Q: The target is a bacterial DUF1844 domain-containing protein: MDEKSAGGIDFYTFVLSLASSAFVHLGDAPHPDTGLPGKPDLALAHQTIDILAMLREKTKGNLTAEEEQFIDHLLTDLRLRYVSRQGGKPE

The starting design is a 71-residue minibinder: MKLKDVVKEIMKRAKDKSPSELLDALIAAHLYYIFAARNGGEFSVDELKKYFPKYSKEMWKEFKKIIKDLQ

A model of the two together, with the target as the first chain:
Amino acid sequence: MDEKSAGGIDFYTFVLSLASSAFVHLGDAPHPDTGLPGKPDLALAHQTIDILAMLREKTKGNLTAEEEQFIDHLLTDLRLRYVSRQGGKPE
Amino acid sequence: MKLKDVVKEIMKRAKDKSPSELLDALIAAHLYYIFAARNGGEFSVDELKKYFPKYSKEMWKEFKKIIKDLQ
């Protein structure tokens, strides 16, 4: 049984790369290119979260339960952090 | 060492943690891989800790263990 994909990007790595990008744009992690906190870019964070949401919808019916949990947890927390960062909102 | 294996282990060990703690751990794993790749496979987990002040000592110990075991 081959339970591992050979070569190429896998679902976990791809989704996490998008989540990391959103996290950086929220100002919650260092920019991977510089190792420094970047200036928050909430418009880009929102766009990246929307990309993840579209990915979740387009993969509906094709994910394992584990994969669904993974992307759903990321989306939930990223959305909460986004709302927190919009200013004038409680944290 | 593969990021997907680290991710799966984190998901397993952190299933009782809040979504925020889980997200922090997953992002830390991703940043560790990126920074380690840029530094020829060497990057200190301790240097990464300063970016995640809410990540508990417990979780950092588990994260370091996961990284070590999968190398």
């Amino acid at each position: 049984m081959d339970e591992k994909s050979a070569g190429g990007i896998d679902f976990y790595t791809f989704v996490l790369s998008l989540a990391s990008s959103a996290f950086v744009h929220l100002g919650d992690a260092p920019h991977p290119d510089t190792g420094l906190p970047g200036k928050p870019d909430l418009a880009l964070a929102h766009q990246t979260i929307d990309i993840l949401a579209m990915l979740r919808e387009k993969t509906k019916g094709n994910l394992t339960a584990e994969e669904e949990q993974f992307i759903d947890h990321l989306l939930t927390d990223l959305r909460l952090r986004y709302v927190s960062r919009q200013g004038g909102k409680p944290e | 060492m593969k990021l997907k294996d680290v991710v799966k282990e984190i998901m397993k060990r952190a299933k009782d943690k809040s979504p925020s703690e889980l997200l922090d751990a997953l992002i830390a794993a991703h940043l560790y891989y990126i920074f380690a790749a840029r530094n020829g496979g060497e990057f200190s987990v301790d240097e990464l800790k300063k970016y995640f002040p809410k990540y508990s000592k417990e979780m950092w110990k588990e994260f370091k263990k996961i990284i070590k075991d999968l190398q």

How does it sit?

A: Every structure and outcome here is computed, with nothing measured. The binder's second helix supplies most of the interface. Its L23, L26 and I27 cover a hydrophobic patch including target F23 and F70, while its D24 and R38 form salt bridges with target R81 and D33. The first helix lies against target Y12, L16 and F70, and the third reaches target P30.

Q: What do L3T and S20K in the binder do?

A: The mutant ranks worse than the start. Binder L3 touches target L16, and binder S20 hydrogen-bonds to target R81. The mutant has no reliable pose, but a smaller hydrophobic surface or a positive charge beside arginine could be the cost.

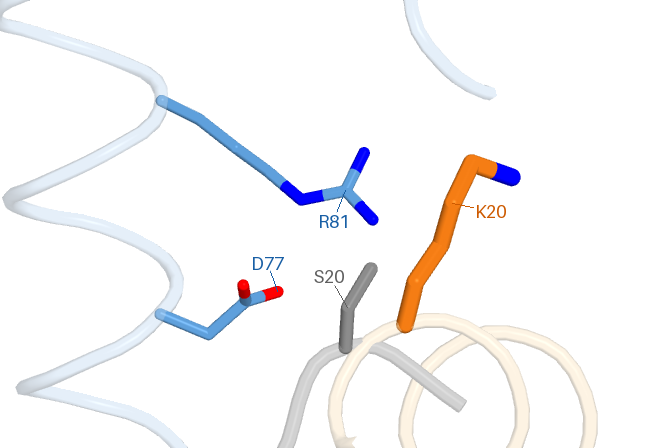
Binder S20K near target D77 and R81, with the old side chain gray, the new one orange and target residues blue. Here and below, any dashes link polar atoms that lie close in one sampled model; only those that persist from model to model count as bonds in the text.

Q: How about I27L with R38L?

A: Predicted binding is weaker. Binder I27 rests against target A19, S20 and F23, while binder R38 bonds to target D33 and the P32 backbone. Leucine cannot make those polar bonds, though the new contacts are uncertain.

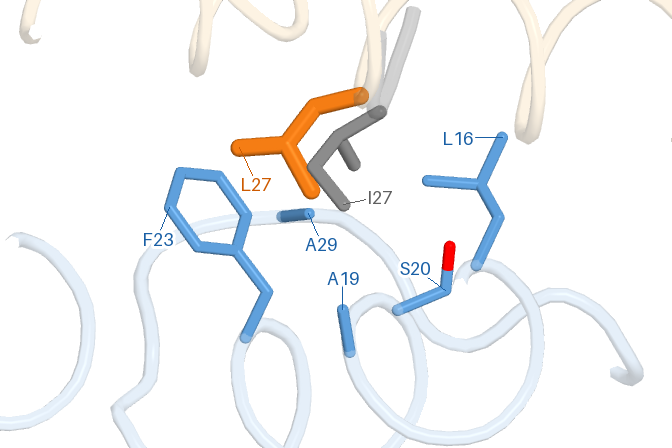
Binder I27L, laid onto the earlier pose, near target A19, S20 and F23.

Q: And D24M with L26I?

A: This pair ranks worse, with no dependable placement. Methionine cannot keep the salt bridge to target R81, and isoleucine may fit target F70 less well. Either could be responsible.

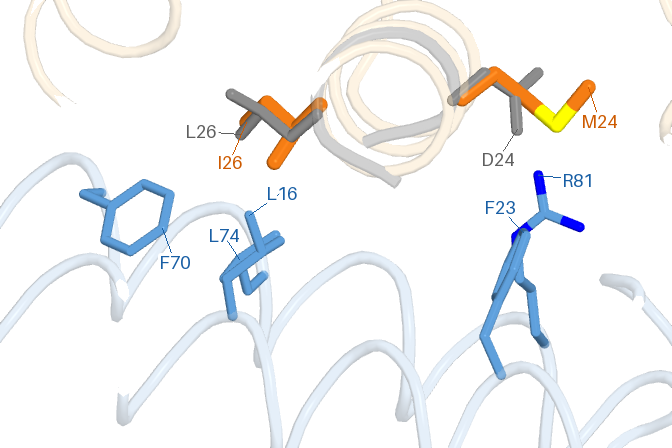
Binder D24M and L26I near target F70, L74 and R81.

Q: What does I27L do alone?

A: It is predicted to bind worse. The pose is uncertain, but leucine only moves a branch of the side chain, so the surface around target A19, S20 and F23 seems sensitive to shape.

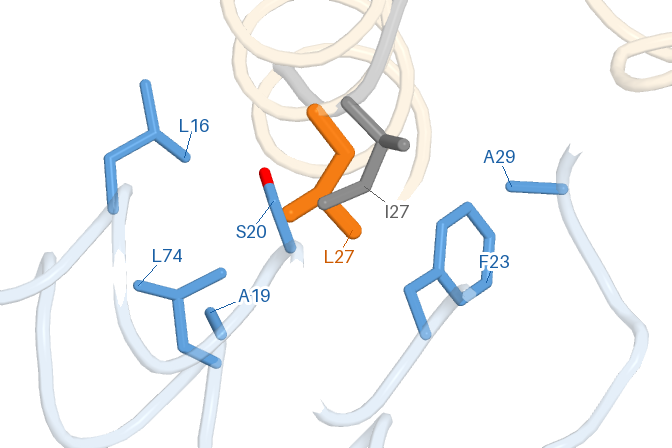
Binder I27L beside target A19, S20 and F23.

Q: What about L31Y and K49M?

A: The modelled interaction gets stronger, and both replacements enter the running best. Binder L31 touches only P30 in a target loop, whereas tyrosine spans A29, P30 and P32 and hydrogen-bonds to the P30 backbone. Binder H30 also gains a bond to the target L16 backbone, though it and binder F35 lose some packing. Position 49, in the third helix, has no lasting contact either way, so tyrosine is the likelier cause, although it is not tested alone.

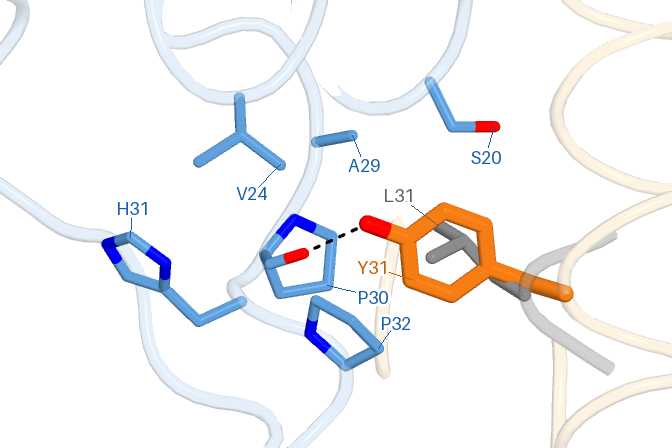
Binder L31Y beside target A29, P30 and P32.

Q: On that background, what do I27L and R38K do?

A: Predicted binding is far weaker, and no clear pose emerges. Leucine may again fit poorly near target F23, and lysine, though still positive, may not bridge target D33 and the P32 backbone as arginine does.

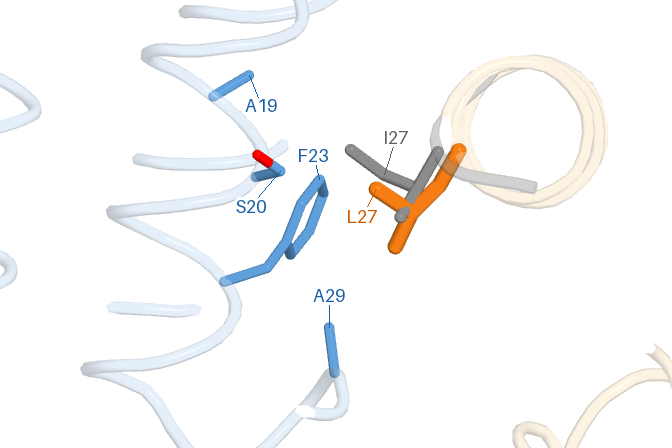
Binder I27L with target A19, S20, F23 and A29.

Q: How do M11R and H30A fare?

A: They rank far worse. Binder M11, in the first helix, lies against target Q69, F70 and H73, and binder H30 hydrogen-bonds to target S20 and the L16 backbone. The new arrangement is unclear, but alanine cannot supply those bonds, and arginine brings charge to a partly hydrophobic site.

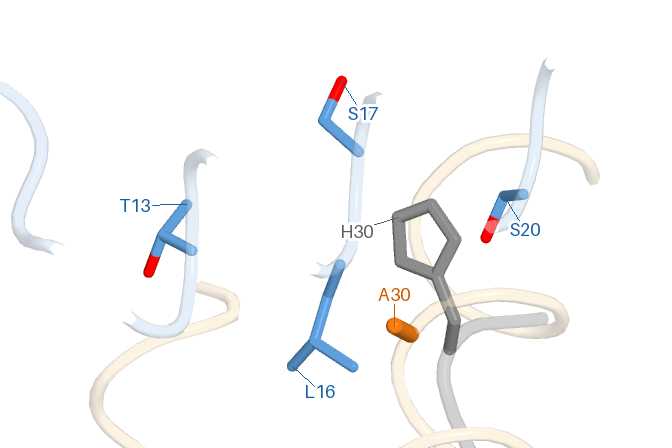
Binder H30A near target L16, S17 and S20.

Q: And I27W with Y55Q?

A: This mutant is predicted to bind far worse and cannot be placed reliably. Tryptophan may overfill the space beside target A19 and F23. Binder Y55, in a loop, touches target F23 and bonds to the D28 backbone, so its loss may also matter.

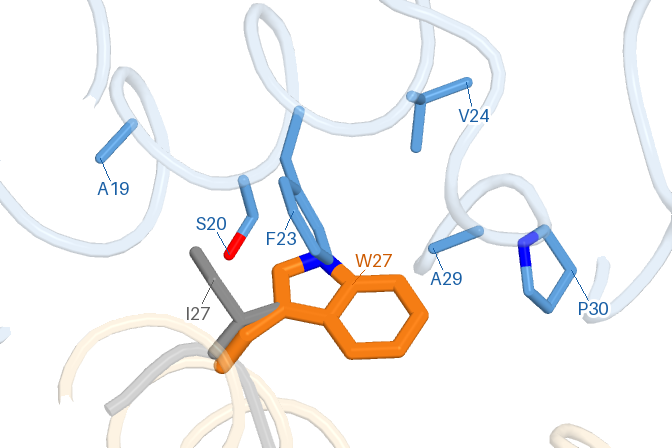
Binder I27W near target A19, S20, F23 and V24.

Q: What happens with S20W?

A: It ranks better and becomes the running best. Near the start of the binder's second helix, serine's side-chain bond to target R81 goes, but the backbone bond stays. The indole lies against target R81 and S84, and that broader contact plausibly outweighs the loss.

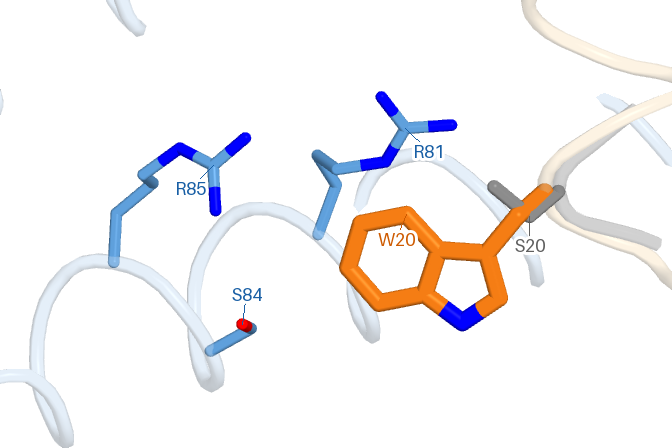
Binder S20W beside target R81, S84 and R85.

Q: What about H30Y with Y31F?

A: The modelled interaction gets much weaker. Binder Y30 still touches target L16, S17 and S20, and binder F31 still covers the target loop, but both positions lose their hydrogen bonds, as does binder Y55. Aromatic contact alone seems a poor substitute.

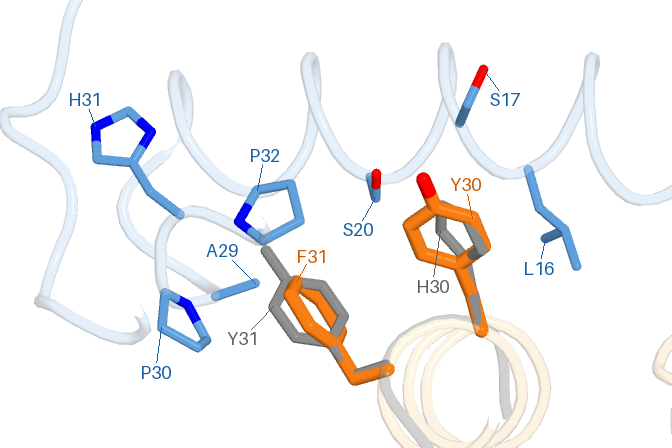
Binder H30Y and Y31F near target L16, S20, P30 and P32.

Q: And L23Y with Y31S?

A: The pair ranks far worse, leaving the pose unresolved. Binder L23 sits among target F23, D77 and L78, where tyrosine may be too bulky. Serine at binder position 31 is probably too short to span the target loop.

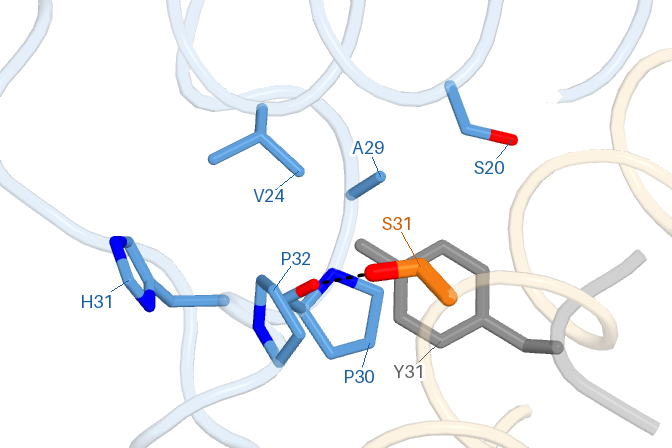
Binder Y31S near target A29, P30 and P32.

Q: How do P19L and D24N compare?

A: Predicted binding is much weaker, with no trustworthy pose. Binder P19 only grazes target D77, but may help start the second helix. Neutral asparagine gives up the salt bridge to target R81, a loss shared with the D24M mutant.

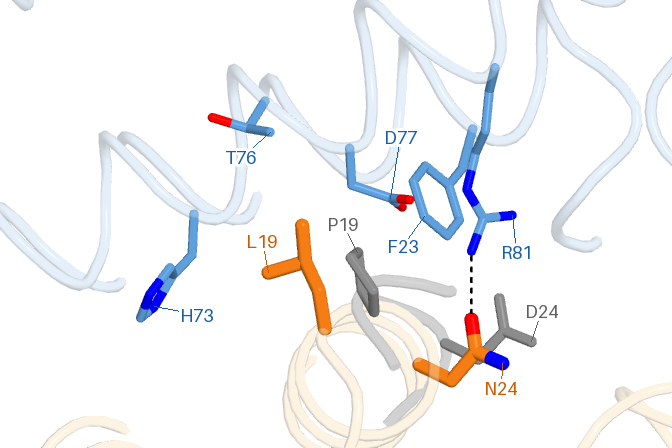
Binder P19L and D24N near target H73, D77 and R81.

Q: What do W20S and L23T do?

A: The mutant ranks far better and is now the running best. Threonine keeps contact with target F23 and D77, gives up L78, and hydrogen-bonds to H73 and D77. Binder S20 regains its side-chain bond to target R81, and the binder P19 backbone gains one to target H73, which binder M11 stops touching. Only L23T separates this design from the earlier L31Y and K49M mutant, so threonine earns the credit, probably because its hydroxyl suits the patch's polar edge.

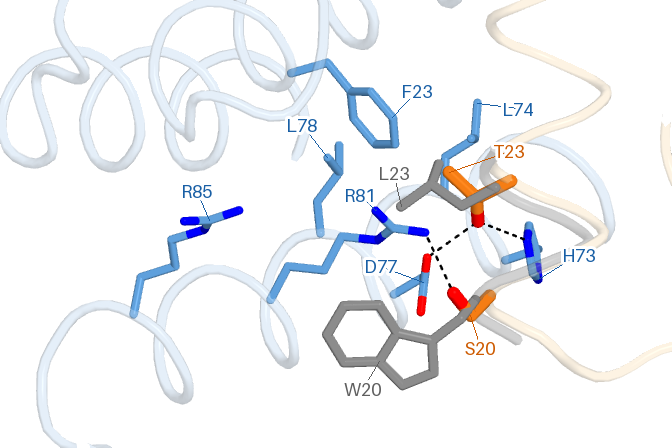
Binder L23T and W20S near target F23, H73, D77 and R81.

Q: And S20N?

A: Predicted binding is essentially unchanged, so serine stays. Asparagine keeps the backbone bond to target R81 without the side-chain one, suggesting that the latter adds little.

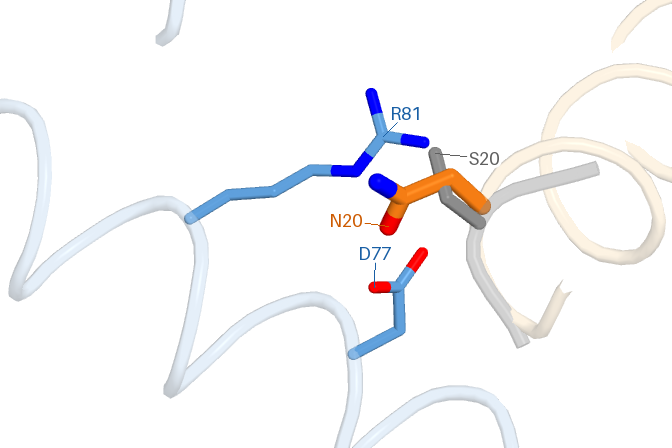
Binder S20N beside target D77 and R81.

Q: What about L26D with I34L?

A: It is predicted to bind far worse, and its placement is uncertain. Binder L26 nestles against target F70 and L74, where burying a charge should be costly. Binder I34 merely brushes target P32, making aspartate the likelier, though unproven, cause.

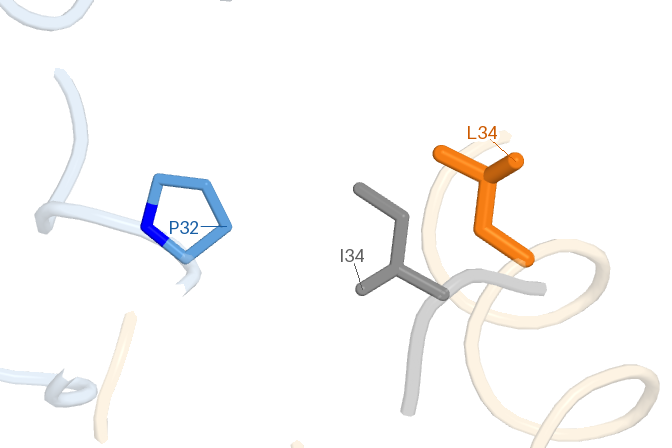
Binder I34L, laid onto the earlier pose, beside target P32.

Q: How do K4L and Y51I fare?

A: They rank far worse. Binder position 4 touches target Y12 either way, while isoleucine at binder position 51 keeps target P30 but loses G35. These modest contact changes do not explain so large a drop.

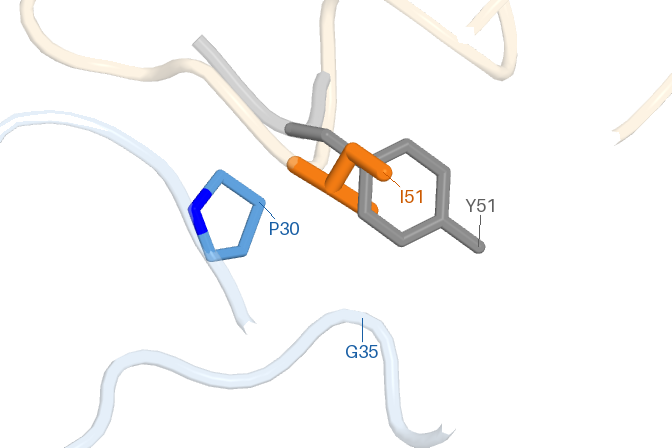
Binder Y51I near target P30 and G35.

Q: And M11Y with I27L?

A: The modelled interaction gets weaker. Tyrosine keeps methionine's contacts with target Q69 and F70, but leucine loses target A19. Binder Y31 and F52 also lose target A29, and binder S20 loses its backbone bond to target R81. This fits the result for I27L alone, though M11Y may contribute.

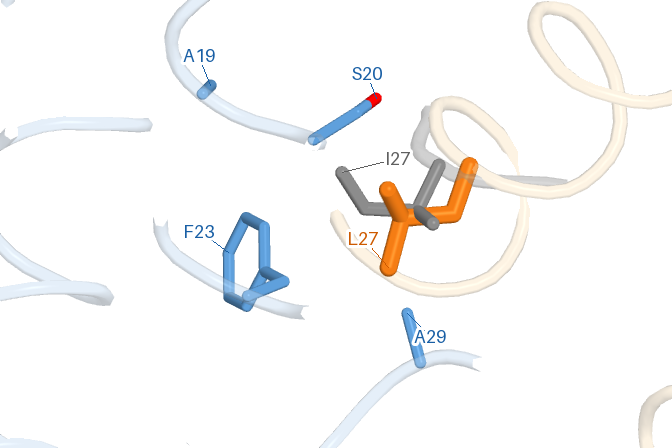
Binder I27L among target A19, S20, F23 and A29.

Q: Which design ranks best overall?

A: The one carrying L23T, L31Y and K49M ranks far better than the start, with a confidently predicted interface: MKLKDVVKEIMKRAKDKSPSELTDALIAAHYYYIFAARNGGEFSVDELMKYFPKYSKEMWKEFKKIIKDLQ

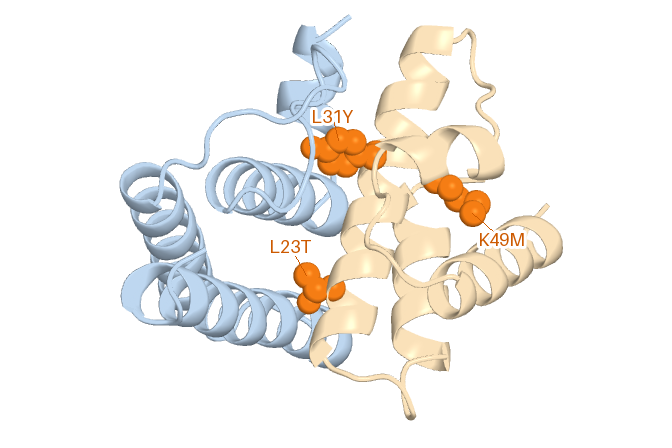
The final complex, with the target pale blue, the binder pale orange and side chains that differ from the start as orange spheres.

Q: What does this target want from a binder?

A: The predictions favor a second helix that combines close hydrophobic fit with well-placed hydrogen bonds. Binder L26 and I27 suit the patch around target A19, F23, F70 and L74, and small, polar T23 suits target H73 and D77 at its edge. Binder H30 and Y31 offer rings that also hydrogen-bond, while binder D24 and R38 pair with target R81 and D33. Binder position 20 is more permissive, accepting serine, asparagine or tryptophan in the backgrounds tried.

They disfavor leucine at binder position 27. With less certainty, because the replacements come in pairs, they also argue against bulky rings at 23 or 27, charge at 11 or 26, removing either salt bridge, and giving up the hydrogen bonds at 30 and 31.